# Mutating a nanobody against the mechanosensitive channel protein MscS

The target sequence, from Metallosphaera MscS: MFEVLLGVQTDPQRIRDIFKDMVNVLEGICSPVRIGASFLCSPSPSSLITVYLAEQEMRPMYLAFRIKSKDSQDIVNFSEKINLKLKDYGVHPTLINSDSTSL

The starting nanobody, numbered sequentially along its chain: QLQLVESGGGLVQPGGSLRLSCEASGFTLSDYSSGWYRQAPGKQRELVAFIVSINIIIYADSVKGRFTISRDNAKNTVYLQMNSLRPEDTAIYYCAKRRRPDSTSLGEDNFYWGKGTPVTVSS

Backbone model:
């Protein structure tokens, strides 16, 4: 199982606006369904994308894209597509691979 | 005219290091997502490391902390520094780049592939 976490940090209002427009953000990848505080979609039987607004004690709020797949090429493909689409919103995601687990 | 040429592979003892190079010609490598895959005999080609953007560098879990991908734009070259090599790292290592900078396709032929450089880790 392969996994990456992408984060977008910008003005909180812009983060909320992008979050509300998630159908367009994930166009060409999947059709997200709102479940609780998250959007979920499965672009393929072996993959899952979860999108949520994240806030941690020592970090500003960010828009999180968690990408999981049994296929490593999906991780690259979906990260690239999300990166390209967010460029249309004037933002750029970064890889969140910090183990800042001091909750 | 477009080429990706891998070099730096070879035979190395467990715990050793190798640095792979992939020189691109006929295009500007930094305009594209690019990186490294590997294929062991009888297995599918798998991700090793990939540069999606300056802020998104993806590693397979099996190589995290041991391998480092980098790119030298002046030399139009992407590198894979492989440290603490294990027999399980034995494979043909392929350089890959996205065929188009703006491709949204999820289908086959999304990447252009080099011919590969063999790496053998054996005691």
């Amino acid at each position: 199982m392969f996994e990456v976490l992408l984060g977008v940090q910008t003005d909180p209002q812009r983060i909320r606006d992008i979050f509300k427009d998630m159908v367009n953000v994930l166009e060409g990848i999947c059709s997200p369904v709102r479940i609780g505080a998250s959007f979920l979609c499965s672009p393929s039987p072996s993959s899952l994308i979860t999108v949520y607004l994240a806030e941690q004690e020592m970090r500003p709020m960010y828009l999180a894209f968690r990408i999981k797949s049994k296929d490593s090429q999906d991780i690259v493909n979906f990260s690239e597509k999300i990166n390209l689409k967010l460029k249309d919103y004037g933002v750029h995601p970064t890889l969140i691979n910090s183990d800042s687990t001091s909750l | 005219q477009l080429q990706l040429v891998e070099s730096g592979g070879g035979l190395v003892q467990p715990g050793g290091s190798l640095r792979l190079s992939c020189e691109a010609s006929g295009f500007t490598l930094s305009d594209y997502s690019s990186g490294w895959y590997r294929q062991a005999p009888g297995k599918q080609r798998e991700l090793v490391a990939f540069i999606v953007s300056i802020n998104i560098i993806i590693y397979a879990d099996s190589v995290k902390g041991r391998f480092t991908i980098s790119r030298d734009n002046a030399k139009n070259t992407v590198y894979l520094q492989m440290n603490s090599l294990r027999p399980e790292d034995t494979a043909i290592y392929y350089c890959a780049k996205r065929r188009r900078p703006d491709s949204t396709s999820l289908g086959e032929d999304n990447f252009y592939w080099g011919k590969g450089t063999p790496v053998t880790v054996s005691s």

All structures and outcomes here are computed predictions, untested by experiment.

## I to V at position 56, T to Y at position 104

The variant with I to V at position 56 and T to Y at position 104 is predicted to fall far short of the starting design, which remains the incumbent. Binder I56, in CDR2, originally rests against target L6, N83, P93 and T94, while the backbone of T104, in CDR3, hydrogen bonds to target K81. The variant has no reliable bound position, and either mutation could be responsible.

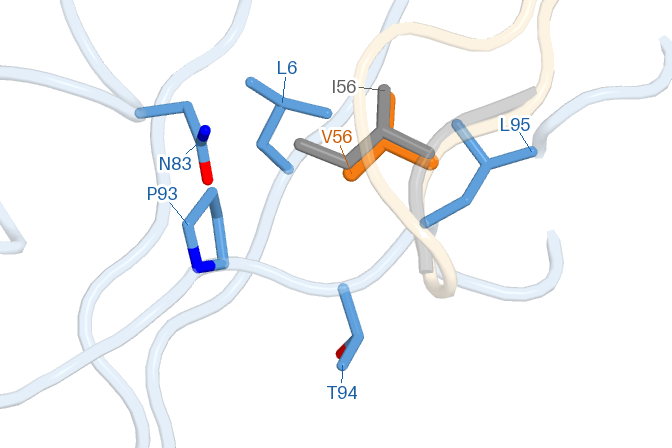
I to V at position 56, with the old side chain gray, the new one orange, and target L6, N83 and P93 to L95 blue. Only one of the repeated predictions is pictured each time, with dashes for its possible hydrogen bonds; the discussion ignores those that don't recur across predictions.

## I to V at position 56, I to T at position 57

Predicted binding under I to V at position 56 and I to T at position 57 is severely impaired. Binder I57 only grazes target L95, yet the variant cannot be placed with confidence. The recurrence of valine suggests that position 56 needs isoleucine's extra carbon, although neither variant isolates it.

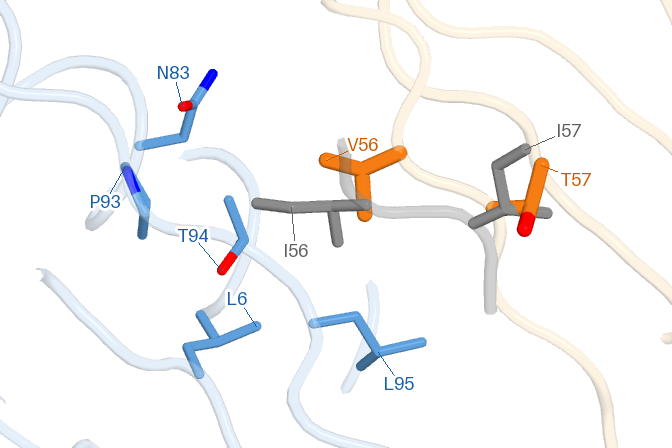
I to V at position 56 and I to T at position 57, overlaid on the earlier pose near target L6, T94 and L95.

## V to R at position 52

The binder is changed by V to R at position 52, and a large predicted impairment follows. This CDR2 valine lies against S79 and E80 on a target helix. Arginine is probably too long for the space, and no convincing complex emerges.

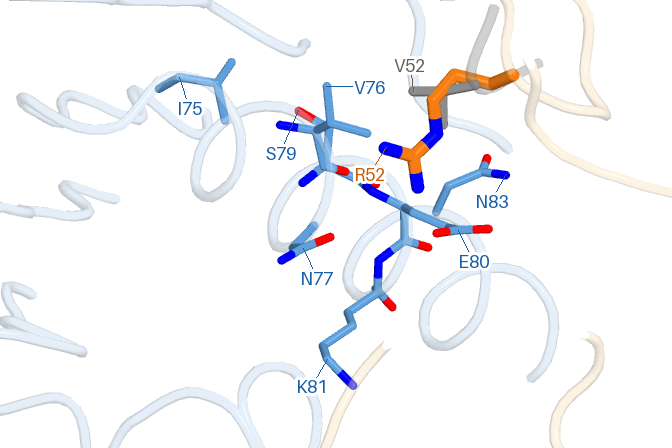
V to R at position 52, overlaid on the earlier pose near target V76, S79 and E80.

## I to L at position 57, S to Y at position 105

If the binder takes I to L at position 57 and S to Y at position 105, it is expected to bind more strongly. Before and after, position 57 only brushes target L95, and position 105, in CDR3, only brushes target K81. These contacts do not explain the gain. Both mutations pass into the new incumbent.

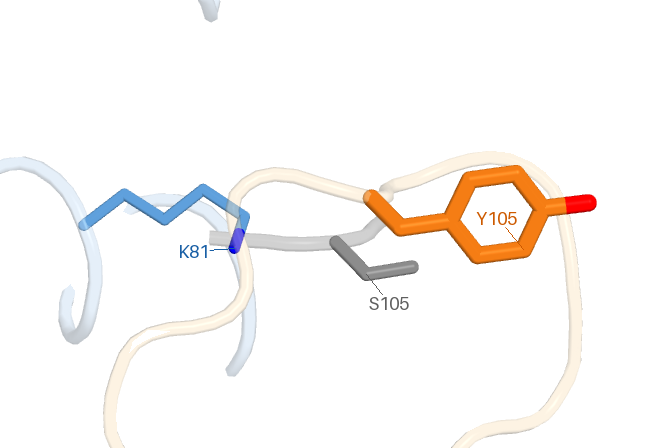
S to Y at position 105, beside target K81.

## I to L at position 56

I to L at position 56 appears to impair modelled binding. Leucine keeps target L6 and T94 but exchanges N83 and P93 for L95. The binder shifts, and its N55 loses a backbone-to-backbone hydrogen bond with target L95. Since the two side chains are isomers, shape seems to matter here beyond hydrophobicity.

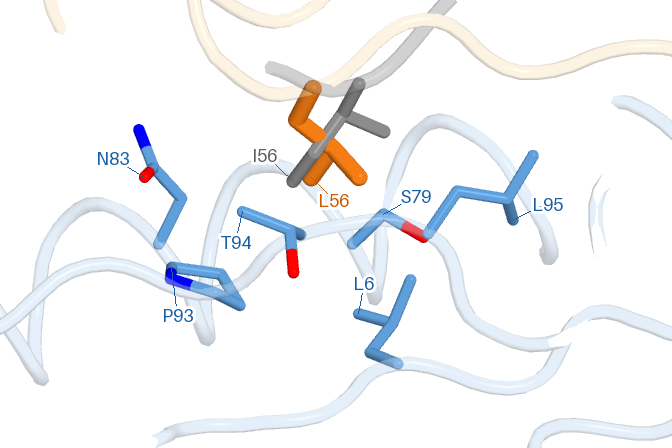
I to L at position 56, among target L6, N83, P93, T94 and L95.

## L to R at position 106

With L to R at position 106, the predicted association deteriorates. This CDR3 leucine lightly touches target G28, N77 and K81, whereas arginine skims only G28. In the framework, binder Y37 loses a hydrogen bond to target Q73 and binder L47 leaves target V76, so the cost may be indirect.

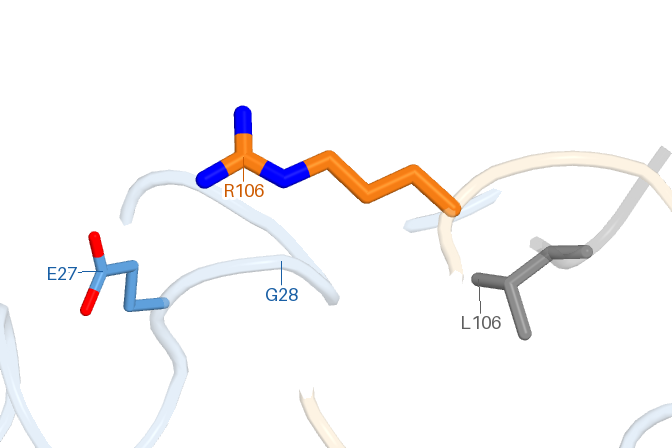
L to R at position 106 near target E27 and G28, with the old binder overlaid on the new pose.

## R to Y at position 98

The variant with R to Y at position 98 is computed to underperform the incumbent by a wide margin. Binder R98, in CDR3, hydrogen bonds to target N77 and forms a salt bridge with target E80. Tyrosine yields no dependable pose, perhaps because its rigid ring fits poorly against the helix.

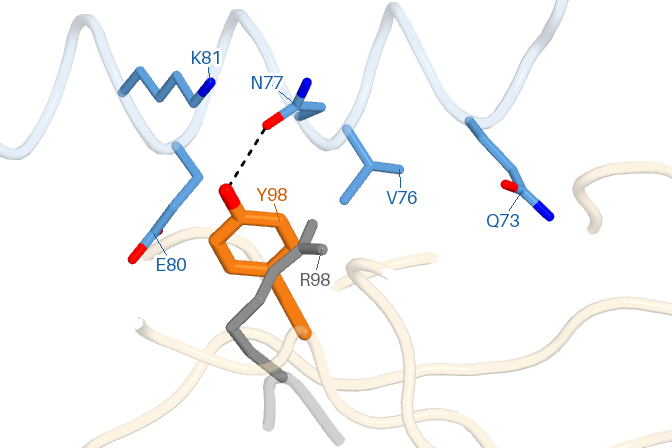
R to Y at position 98, facing target V76, N77 and E80.

## N to Y at position 55

Predicted binding under N to Y at position 55 is improved. This CDR2 residue retains its contact with target T94 and its backbone hydrogen bond to target L95, and now also lies against target H92. The broader aromatic surface plausibly outweighs a lost contact between binder I56 and target N83. This variant becomes the incumbent.

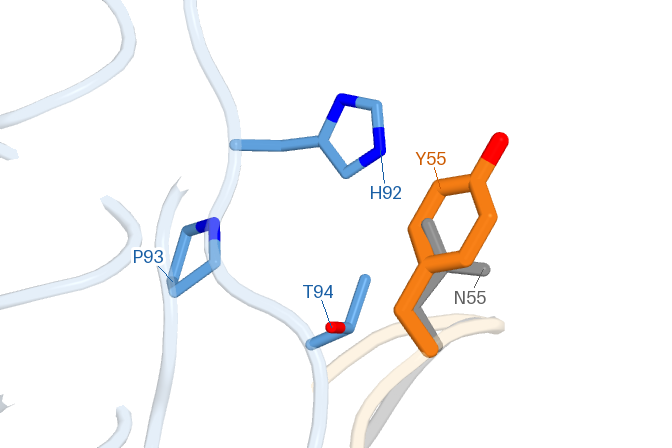
N to Y at position 55, alongside target H92, P93 and T94.

## S to R at position 33

The binder is changed by S to R at position 33, with essentially no net effect on predicted binding. The CDR1 serine hydrogen bonds to target E80, and arginine substitutes a salt bridge. The cost of ordering and desolvating the longer side chain may offset the attraction. The incumbent keeps serine.

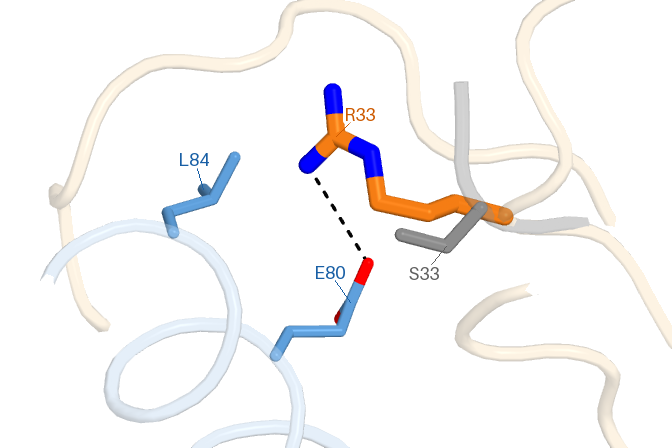
S to R at position 33, near target E80 and L84.

## Y to S at position 59

Given Y to S at position 59, the binder is expected to bind about as strongly. Neither residue at this CDR2 position contacts the target consistently. Binder L106 gains contacts with target N77 and F78 without evident benefit, and the incumbent stands.

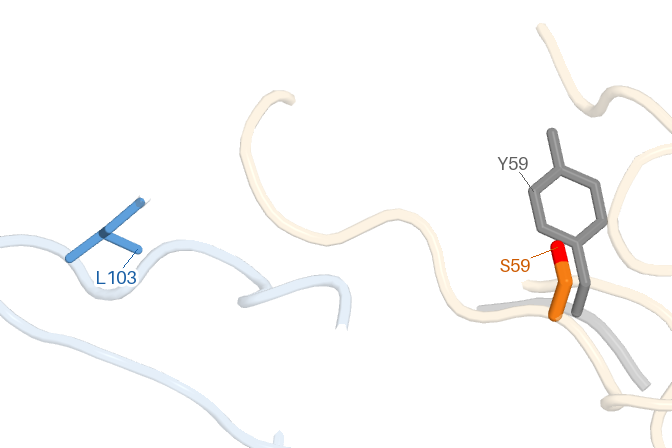
Y to S at position 59, with target L103.

## V to A at position 52, L to I at position 57

V to A at position 52 with L to I at position 57 appears to impair modelled binding greatly. No trustworthy pose remains. Isoleucine at 57 allows a complex in the starting design, so suspicion falls on alanine, which may be too small to replace valine against target S79 and E80.

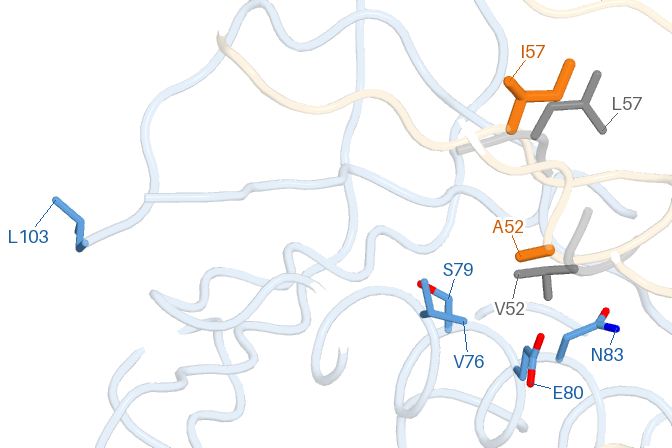
V to A at position 52 and L to I at position 57, with target V76, S79, E80 and L103.

## Y to F at position 59, F to Q at position 111

With Y to F at position 59 and F to Q at position 111, the computed association deteriorates sharply. Position 59 still lacks a lasting contact. In CDR3, glutamine replaces aromatic packing against target Q73 with a hydrogen bond, and the binder moves. Losing the ring is a plausible cause, though the mutations are not tested separately.

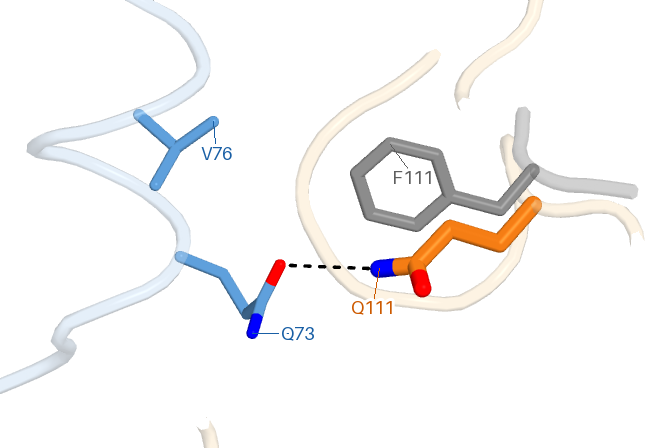
F to Q at position 111, beside target Q73 and V76.

## S to D at position 33

The variant with S to D at position 33 is predicted to trail the incumbent badly. Aspartate puts a negative charge where serine hydrogen bonds to target E80, and the binder's placement becomes uncertain. Charge repulsion would explain why serine and arginine are tolerated here and aspartate is not.

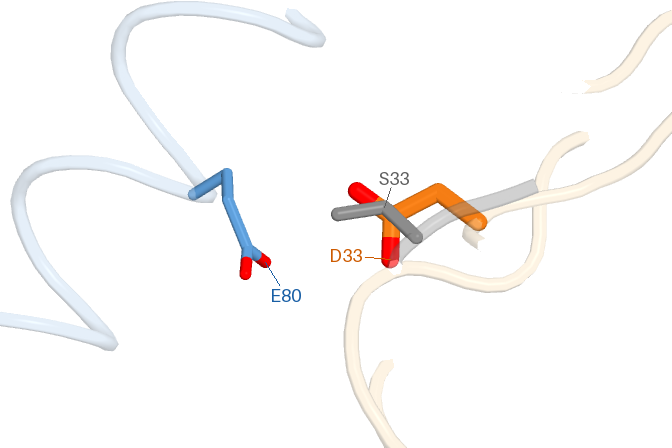
S to D at position 33, opposite target E80.

## D to S at position 102, T to D at position 104

Predicted binding under D to S at position 102 and T to D at position 104 is roughly preserved. With either residue, position 102 only grazes target L84, and position 104 now has no persistent contact. Both CDR3 sites seem peripheral, and neither mutation is kept.

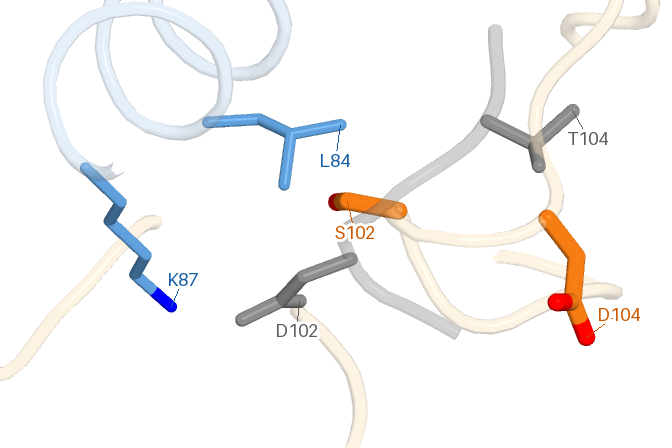
D to S at position 102 and T to D at position 104, near target L84 and K87.

## V to A at position 52, Y to D at position 105

The binder is changed by V to A at position 52 and Y to D at position 105, and predicted binding falls steeply. Binder Y105 scarcely reaches target K81, while binder V52 sits against target S79 and E80. No credible complex forms, as with the earlier alanine variant, which strengthens the case for valine without proving it.

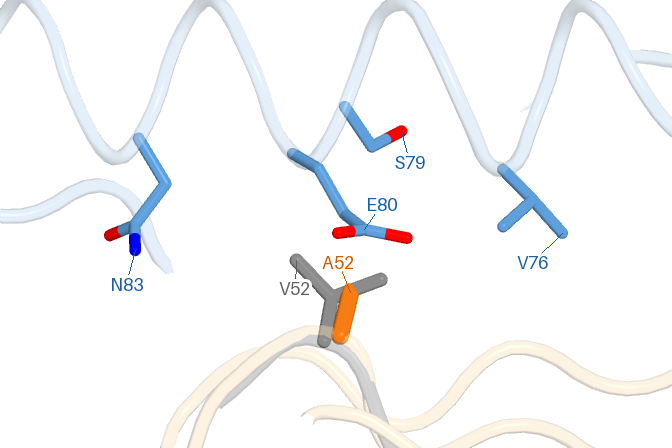
V to A at position 52, facing target V76, S79, E80 and N83.

## Y to D at position 59

If the binder takes Y to D at position 59, it is expected to bind less strongly. Neither side chain steadily engages the target, but the pose changes: binder L47 loses target V76 as other contacts form. Since serine is tolerated here, the added charge may be acting indirectly.

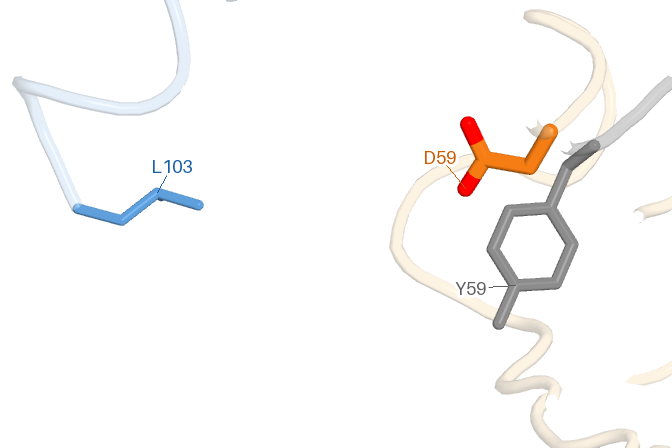
Y to D at position 59, with target L103.

## R to S at position 98

R to S at position 98 appears to improve modelled binding. Serine gives up arginine's hydrogen bond to target N77 and replaces the salt bridge to target E80 with a hydrogen bond. Binder S33 adds a backbone hydrogen bond to the same glutamate, and binder Y37 bonds to target S72 and the Q73 backbone, though some packing against target I75 and V76 is lost. A small residue, unlike tyrosine, may let the binder settle better on the helix. The mutation is kept.

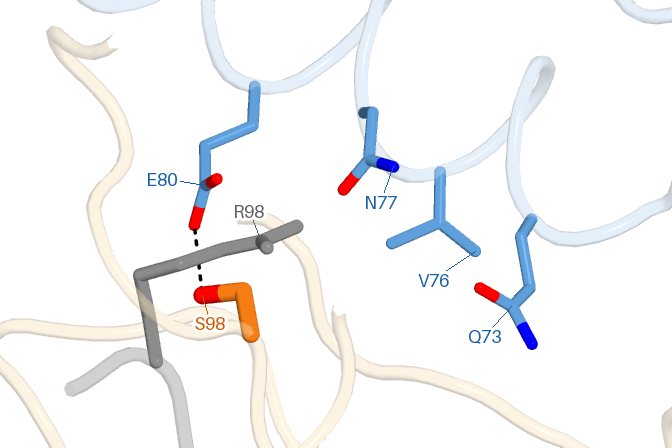
R to S at position 98, facing target Q73, V76, N77 and E80.

## The design with Y55, L57, S98 and Y105

The last incumbent is the best overall, with a confidently modelled interface and far better predicted binding than the starting design.

Its sequence: QLQLVESGGGLVQPGGSLRLSCEASGFTLSDYSSGWYRQAPGKQRELVAFIVSIYILIYADSVKGRFTISRDNAKNTVYLQMNSLRPEDTAIYYCAKSRRPDSTYLGEDNFYWGKGTPVTVSS

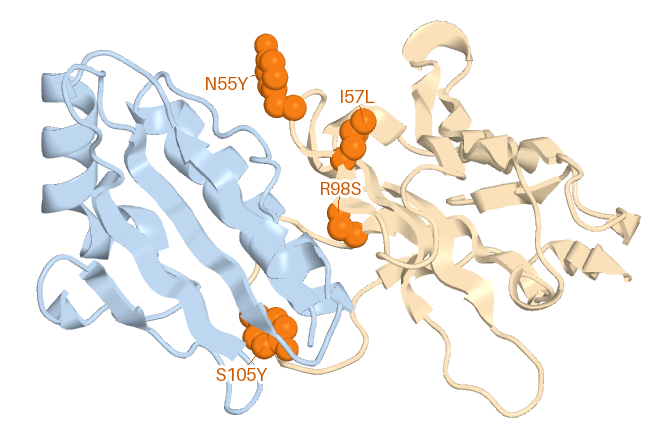
The final complex, with the target pale blue, the binder pale orange and the mutated side chains as orange spheres.

The predictions favor a binder that covers two target surfaces. Around target H92 to L95 and L6, they favor an aromatic residue at binder position 55, with its backbone bonded to target L95, and isoleucine at 56. Along the target helix from S72 to E80, they favor hydrophobic cover from binder L47, F50, V52 and F111, with serines at 33 and 98 hydrogen bonding to target E80. A salt bridge there is not required. Binder L57 and Y105 are favored as a pair, for reasons the contacts leave open.

The predictions disfavor aspartate at binder positions 33 and 59, arginine at 52 and 106, leucine at 56 and tyrosine at 98. Less certainly, because the evidence comes from paired mutations, they also argue against shrinking positions 52 and 56 or removing the ring at 111.